The binder covered a largely helical surface of the Holliday junction resolvase RusA, a prophage-encoded endonuclease from Betaproteobacteria. On that surface, exposed leucine and isoleucine side chains lay among polar groups, with lysines and tyrosines farther along. The binder, a 75-residue miniprotein, met it with two helices.

Target sequence: MTEIAFTIPGTPIAKGRPRFARRGNYVTAYTPKKTANYESLVRIYASQAMQGVSVIDGAVSVSICLYVAPPASWPKKKRLSALNGEIYPTSRPDAENIAKAINDACNALVWADDSQIVDQFVSKRYSESARAVVQVRAL

Starting binder sequence: HLSPIQRRQIRELIGMIEDFMKRVAGQMAETKAEIAAAKKSETKKRADLKQYLAELQALYQWLLDFKNEQVAKLQ

Computed backbone of the complex, before any changes:
């Protein structure tokens, strides 16, 4: 039974789309670049995890645990509550869109096609160490 | 003692890192040009671009260090 796991360090980045409300300001120009760079980073860590492992050709179960840092502007008590799991990260980016970026990066590297994903678990929590923890298990 | 499959996968990983470094280098060059083209009065825009450039430079250095780690495995 094939099982791999890897952790992508840094703040998870969702699939984004250009915003033209600011008439092409630099913010819009950077959103596609940050997404592309994040996906390349995911591929790097996934490739490392696949060392000695063949691309999975059957059904897979994918679990993604997303960790985001509490806003630095929050009072210390509120930050501690977030880190203790008493406050959940309910703001953007959406967990689903981050998972899509990670799944897209894994195509043709971990599995042939994302249609092979028959189980998908995604969670988002506060942590001091922003990261995405990915587990893939062949069924 | 790496298997032939593991050595091939490490070489493929090195290639992926090199391709990523090339893209980041292009992004750094583009960002430097945007900083040079921005008006001095556009203080926030210039500061944001300089911060982004610093992030790209750190990513490039990390990729280079990571590449060297992979190359060392083939020695």
């Amino acid at each position: 039974m094939t099982e791999i796991a890897f952790t992508i360090p840094g703040t998870p980045i969702a699939k984004g789309r250009p915003r033209f409300a600011r008439r092409g300001n630099y913010v819009t120009a950077y959103t596609p670049k940050k997404t592309a760079n994040y996906e390349s980073l995911v591929r790097i860590y996934a490739s490392q995890a696949m060392q000695g492992v063949s691309v999975i050709d059957g059904a897979v179960s994918v679990s993604i645990c997303l960790y985001v840092a509490p806003p630095a502007s929050w009072p210390k008590k509120k930050r501690l509550s977030a880190l203790n799991g008493e406050i959940y990260p309910t703001s953007r980016p959406d967990a689903e869109n981050i998972a899509k970026a990670i799944n897209d990066a894994c195509n043709a590297l971990v599995w042939a096609d994302d249609s092979q994903i028959v189980d998908q678990f995604v969670s988002k929590r506060y942590s001091e160490s922003a990261r995405a923890v990915v587990q893939v298990r062949a069924l | 003692h790496l298997s032939p499959i593991q050595r091939r996968q490490i070489r493929e990983l090195i290639g992926m890192i090199e391709d990523f470094m090339k893209r980041v280098a292009g992004q750094m060059a583009e960002t430097k040009a945007e900083i040079a083209a921005a008006k001095k009065s556009e203080t926030k825009k210039r500061a944001d671009l300089k911060q982004y450039l610093a992030e790209l430079q750190a990513l490039y250095q990390w990729l280079l260090d990571f590449k060297n780690e992979q190359v060392a495995k083939l020695q």

Every structure and binding effect described here was computed rather than measured, so even the most plausible remains a prediction. Each candidate was made from, and compared with, the working design, meaning the best binder up to that point. Residues belong to the binder unless identified as the target's.

The first candidate, K45E, reversed the charge of a second-helix lysine that rested against target Y26. Predicted binding was essentially unchanged, and the starting design stayed. The glutamate found no lasting partner, and D48 also let go of target Y26, suggesting that these contacts contributed little.

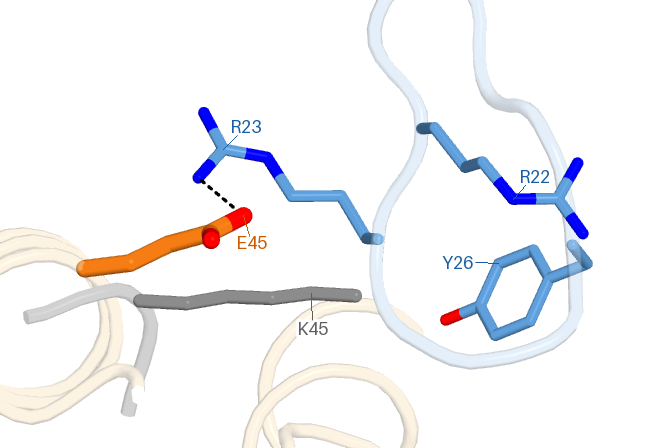
K45E near target R22, R23 and Y26, with the old side chain gray, the new one orange and target residues blue. Only one of the repeated predictions is pictured each time, with dashes for its possible hydrogen bonds; only those that persist from model to model count as bonds in the text.

Next came E42D in the loop and Q51K in the second helix, replacing residues that had no stable contact with the target. This candidate was predicted to bind more tightly and became the working design. Neither new side chain engaged the target, so the contacts did not explain the gain.

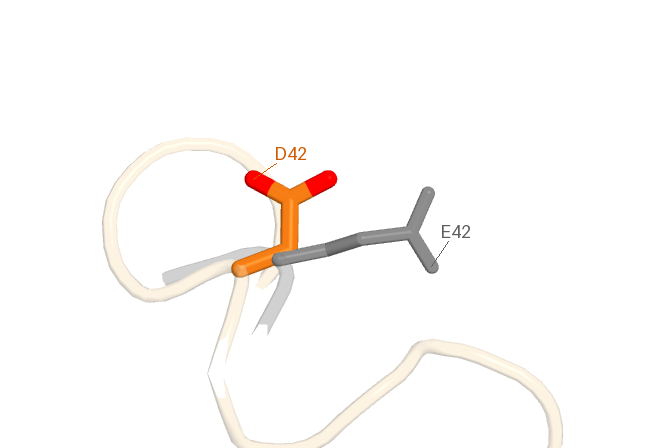
E42D, with no target residue near enough to be drawn.

L59F put an aromatic ring in place of a second-helix leucine that grazed target N37. The result was predicted to bind far more weakly and was dropped. The ring lay against target L41, while Y52 lost its contact with target K34. The extra bulk may have disturbed how the helix sat.

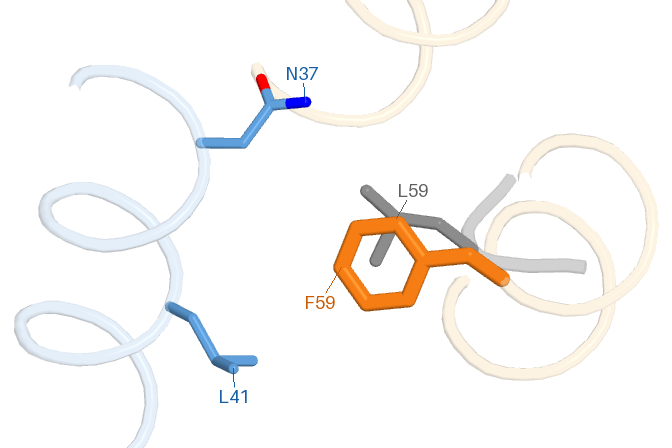
L59F beside target N37 and L41.

I10T, D48N and Y52T were tried together. In the first helix, I10 had brushed target Q51; in the second, D48 had hydrogen-bonded to target Y26, and Y52 had leaned on target Y30 and K34. Predicted binding hardly moved, and none was kept. T10 remained a glancing contact, N48 and T52 had no steady partners, and L49 left target Y30. This end of the interface appeared tolerant.

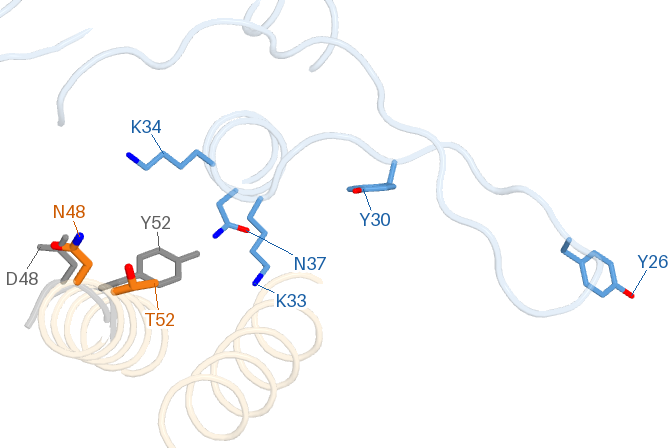
Y52T and D48N with target Y26, Y30, K33, K34 and N37.

I17A trimmed a first-helix isoleucine that sat against target I44. The candidate was predicted to bind about as tightly as before and was set aside. Alanine scarcely reached target I44, but M16 gained contact with it, perhaps compensating.

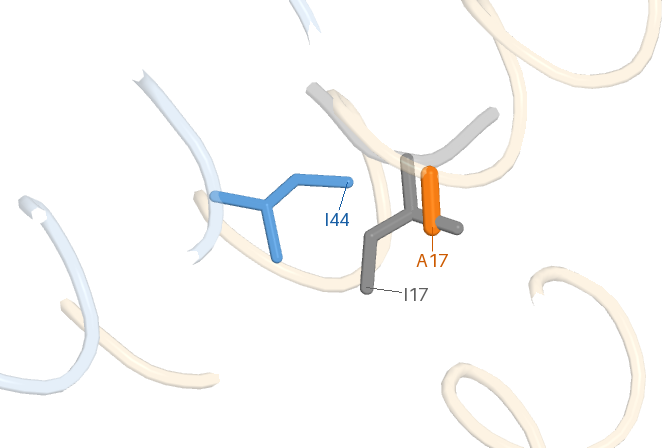
I17A opposite target I44.

Another candidate combined I10A, E55I and F66W. I10 and E55 had only skimmed target Q51 and K34, respectively, whereas F66, in the second helix, had pressed against target I44 and Q48. It was predicted to bind much more weakly and was discarded. The tryptophan met target I44 and Y45 and hydrogen-bonded to target Q48; A10 stayed marginal and I55 had no partner. Elsewhere, R23 lost its hydrogen bond to target N37, and Y52 left target K34. The larger ring might have shifted the binder, though its effect was not isolated.

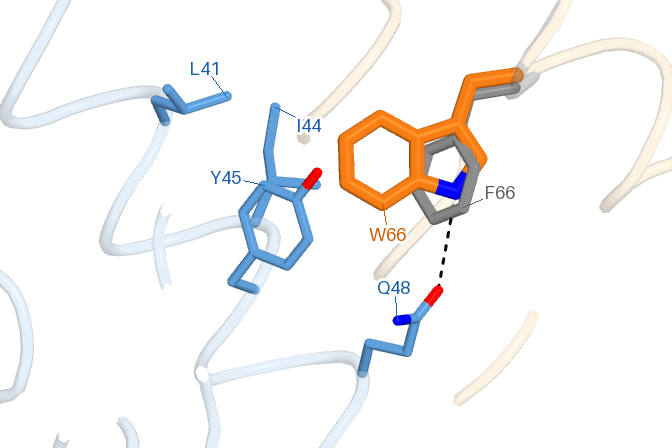
F66W among target L41, I44, Y45 and Q48.

L13F, E34L and K45L followed. In the first helix, L13 had touched target I44 and E34 had hydrogen-bonded to target Y30, while K45 just reached target Y26. This combination was predicted to bind far more weakly and was not retained. F13 covered target I44 and Q48, L45 met target R23, and L34 made only faint contacts. Despite gains elsewhere, Q9 lost its hold on target Q51 and the backbone of target M50 and G52. The added hydrophobic contact may not have repaid the lost hydrogen bonds.

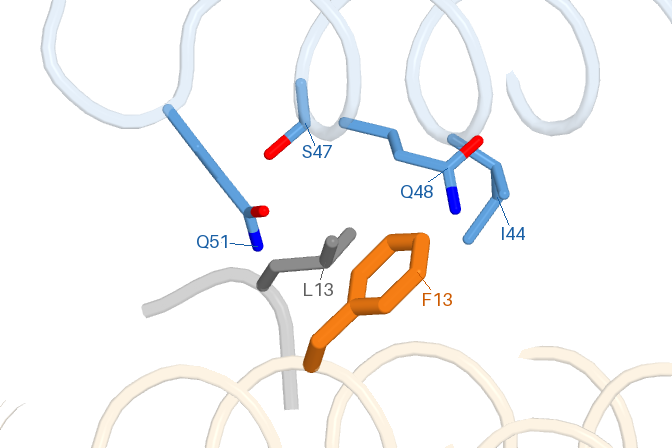
L13F with target I44, S47, Q48 and Q51.

I17T exchanged the isoleucine lying against target I44 for a smaller, polar residue. Predicted to bind more tightly, this candidate became the working design. Threonine itself only grazed target I44, but W62 now reached that residue and R23 settled against target A36, while D48 and L49 lost some packing. Less bulk may have let the neighbors fit better, although alanine had brought no gain, so size alone was not the explanation.

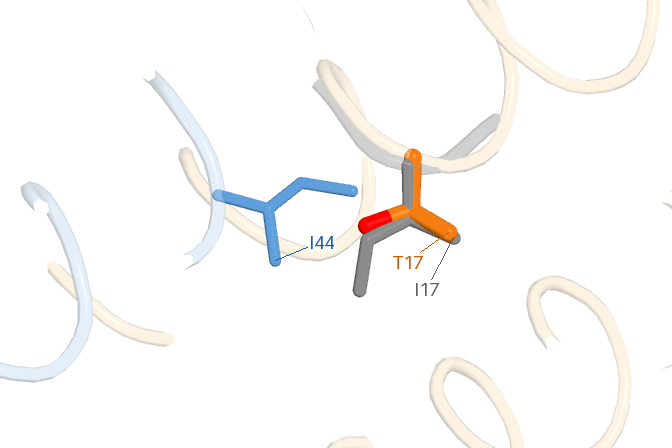
I17T opposite target I44.

Q27E was paired with Y52W. In the first helix, Q27 had touched target K33 and hydrogen-bonded to target N37; Y52 had rested on target Y30 and K34. There was no appreciable change in predicted binding, and the working design stood. Glutamate, also a hydrogen-bond acceptor, preserved glutamine's contacts, and tryptophan added target K33 to tyrosine's. Both probably did much the same job as their predecessors.

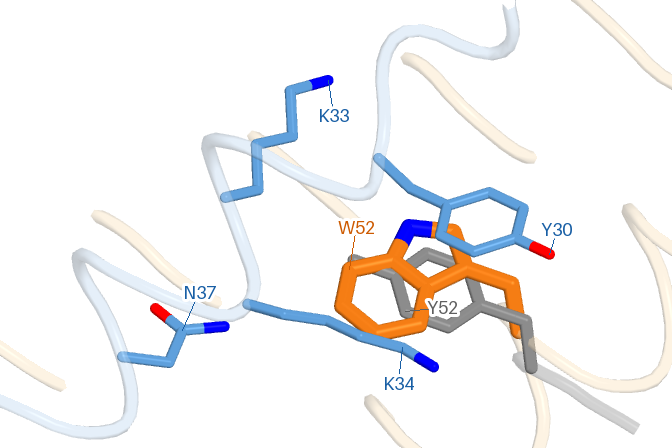
Y52W beside target Y30, K33, K34 and N37.

F20L, L59V and W62I shrank three central side chains. F20, in the first helix, had spanned target N37, S40, L41 and I44. In the second, L59 had brushed target N37 and W62 had covered target L41, I44 and Y45. The candidate was predicted to bind more tightly, and all three substitutions were carried forward. L20 kept target S40, L41 and I44, V59 made no steady contact, and I62 met target P9 and L41. L13 and M16 gained contacts around target S47, although Q9 lost its hydrogen bonds to the target backbone. Smaller hydrophobic residues may have seated the helices better, but none could be credited alone.

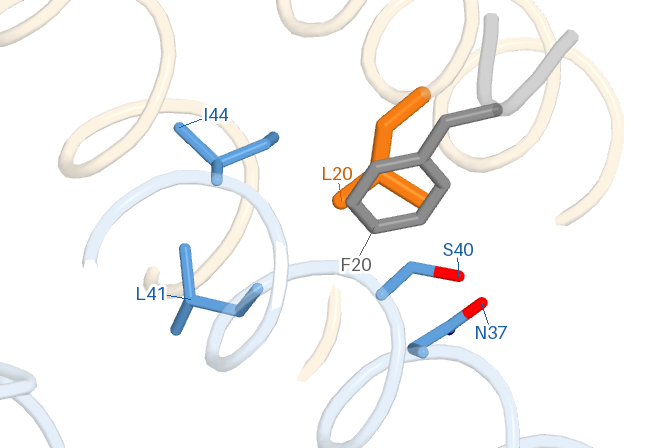
F20L facing target N37, S40, L41 and I44.

The next candidate carried R23Q, K45W and Q70E. R23, in the first helix, had hydrogen-bonded to target N37, S40 and the backbone of target A36. K45 by now hydrogen-bonded to target Y26, and Q70, late in the second helix, skimmed target Q48. Predicted binding stayed level, and nothing was adopted. Q23 disengaged and L20 left target L41, but W45 lay against target Y26 and Y30, and E70 hydrogen-bonded to target Q48. Gains and losses possibly canceled.

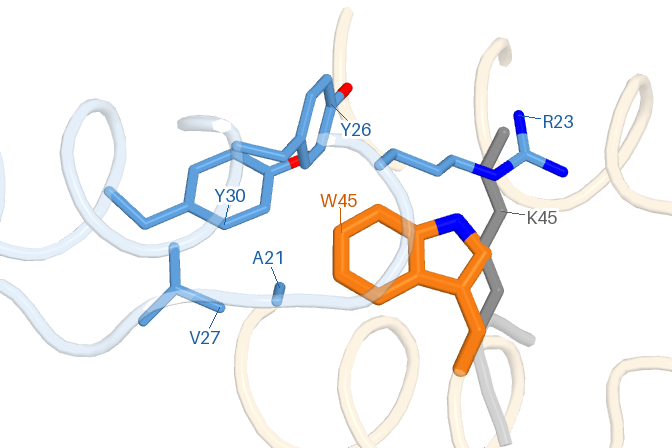
K45W near target A21, R23, Y26, V27 and Y30.

L13I moved the branch point of a side chain now resting on target S47 and Q48. It made no real difference to predicted binding and was not kept. Isoleucine touched the same residues, consistent with its similar size and hydrophobicity.

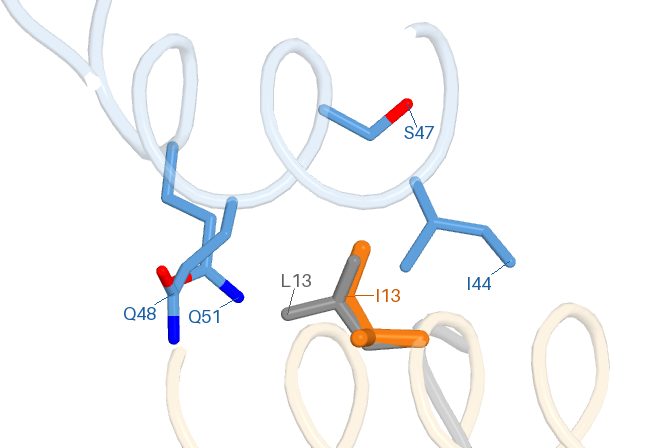
L13I with target I44, S47, Q48 and Q51.

Q27N shortened the amide bonded to target N37, while D48E lengthened an acid lying against target V27. The pair was predicted to bind about equally well, leaving the working design in place. Asparagine kept the hydrogen bond, and E48 merely brushed target Y26. The shorter amide apparently had enough reach.

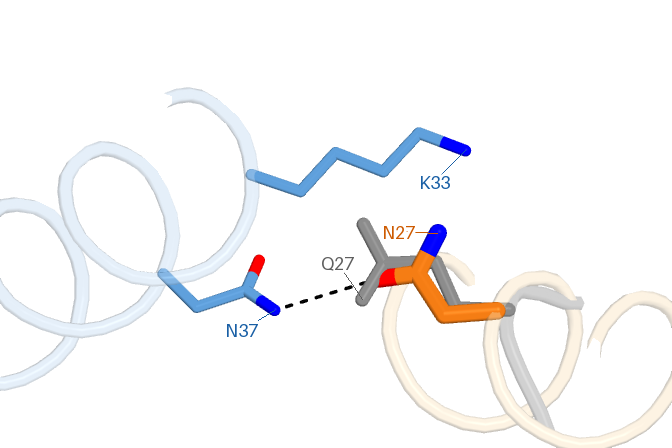
Q27N beside target K33 and N37.

L20V reduced the residue that covered target S40, L41 and I44. Predicted binding was comparable, so leucine stayed. Valine gave up target L41, while T17 gained target I44 and M16 traded target S47 for target R43. The neighbors seemed able to adjust to the smaller side chain.

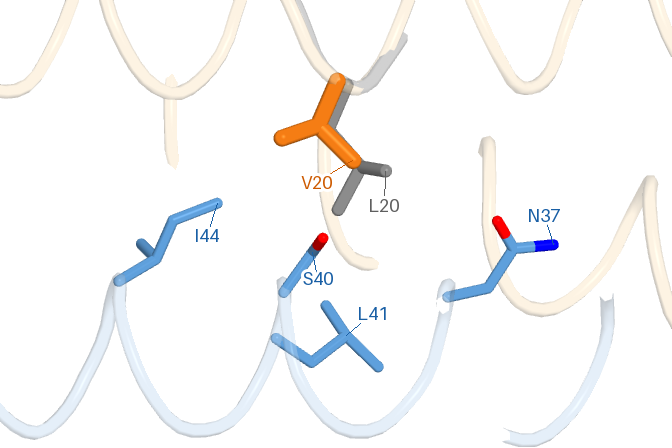
L20V facing target N37, S40, L41 and I44.

L63N placed a polar amide where a second-helix leucine touched target L41. The candidate was predicted to bind much as before and was passed over. Asparagine only skimmed target L41 and I44, but M16 reached target R43 and L20 reached target N37, which may have offset the loss.

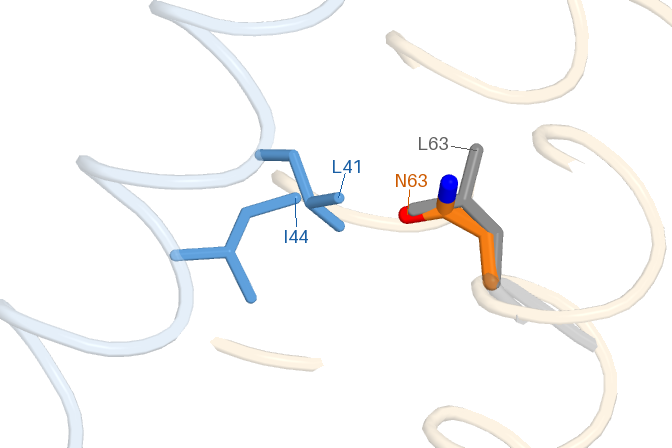
L63N near target L41 and I44.

E30D and K45Y altered a first-helix glutamate salt-bridged to target K33 and the lysine bonded to target Y26. Little changed in predicted binding, and neither was retained. The shorter aspartate lost the bridge, and tyrosine lay against target Y26 without a hydrogen bond. Such outlying polar contacts probably added little, since water competes for them.

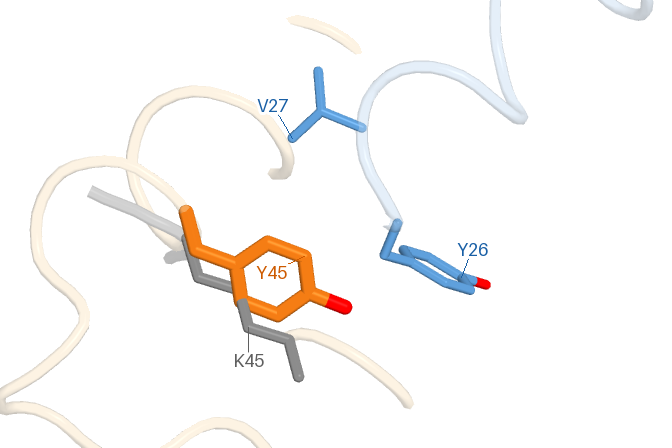
K45Y beside target Y26 and V27.

Q27W replaced the glutamine hydrogen-bonded to target N37 with an indole ring. This candidate was predicted to bind far more weakly and was rejected. Tryptophan pressed on target K33 and N37 without that bond, R23 lost its bonds to target A36 and N37, and K45 lost packing against target Y26. Since glutamate and asparagine had been tolerated here, the ring likely crowded a polar cluster.

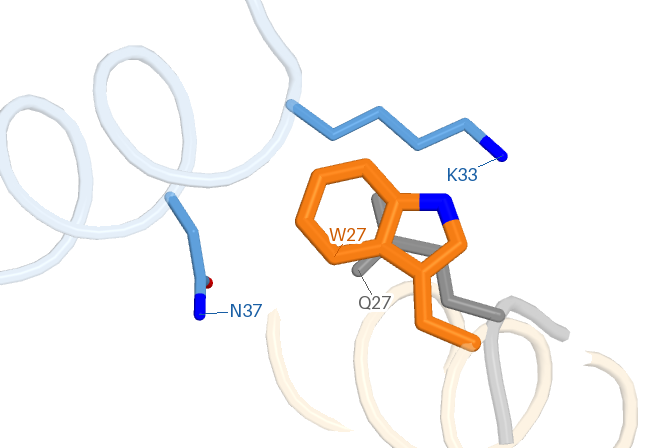
Q27W beside target K33 and N37.

L13Q, R23Q and I62T were then combined. L13 had rested on target S47 and Q48, R23 had bonded to target A36, N37 and S40, and I62 had met target P9 and L41. Predicted to bind much more weakly, the candidate was dropped. It could not be placed reliably on the target, so its contacts were unknown. R23Q had been tolerated in other company, hinting that polarity at 13 or 62, or the accumulated losses, did the damage.

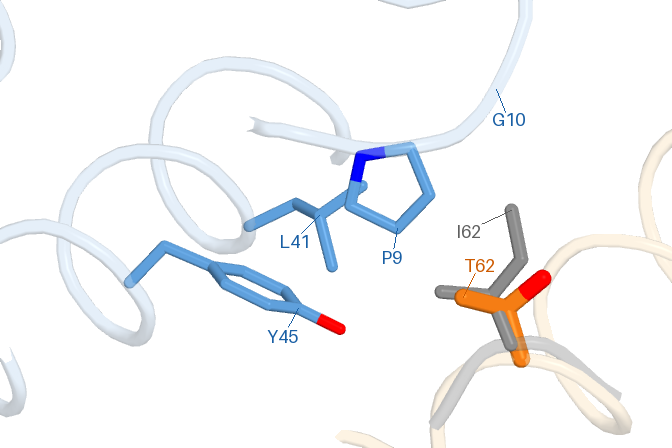
I62T laid onto the earlier design's pose, with target P9, G10, L41 and Y45.

L63V shortened the leucine that touched target L41. Predicted binding was about the same, and leucine was kept. Valine grazed target L41 and I44, while M16, T17 and L20 each gained contact. As with asparagine, the surrounding residues appeared to absorb the change.

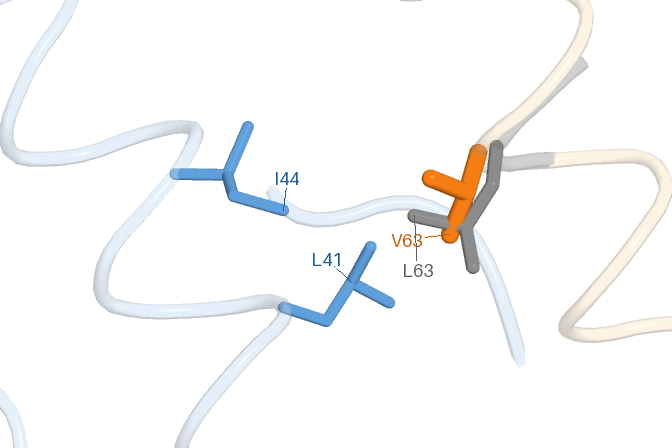
L63V near target L41 and I44.

The best design overall carried I17T, F20L, E42D, Q51K, L59V and W62I, and was predicted to bind far more tightly than the start, with a confidently modelled interface.

Final binder sequence: HLSPIQRRQIRELIGMTEDLMKRVAGQMAETKAEIAAAKKSDTKKRADLKKYLAELQAVYQILLDFKNEQVAKLQ

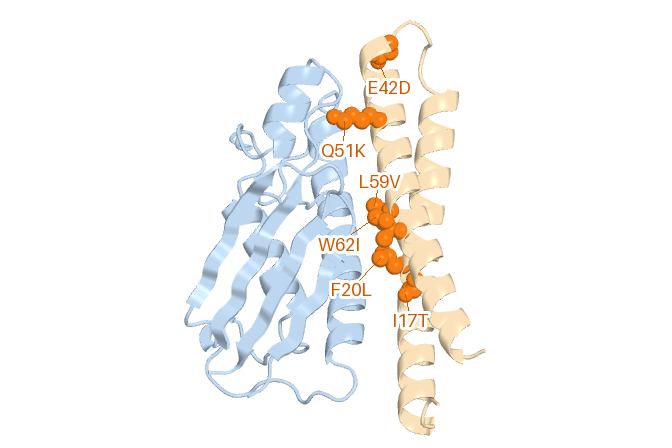
The final complex, with the target pale blue, the binder pale orange and side chains that differ from the start as orange spheres.

The predictions favored moderately sized hydrophobic side chains around target L41 and I44, supplied by M16, L20, I62 and L63, with F66 alongside and threonine at 17. Leucine or isoleucine at 13 suited target S47 and Q48. Beside this core, R23 and a modest polar residue at 27 hydrogen-bonded around target N37, although the arginine could be replaced in one combination. Contacts from positions 30, 45, 48 and 52 to the target's tyrosines and lysines tolerated varied chemistry.

The predictions argued most directly against phenylalanine at 59 and tryptophan at 27. With less certainty, because other substitutions came with them, they also disfavored larger aromatic residues at 13 and 66 and polar ones at 13 and 62. Overall, they favored a compact hydrophobic center with uncrowded polar contacts beside it.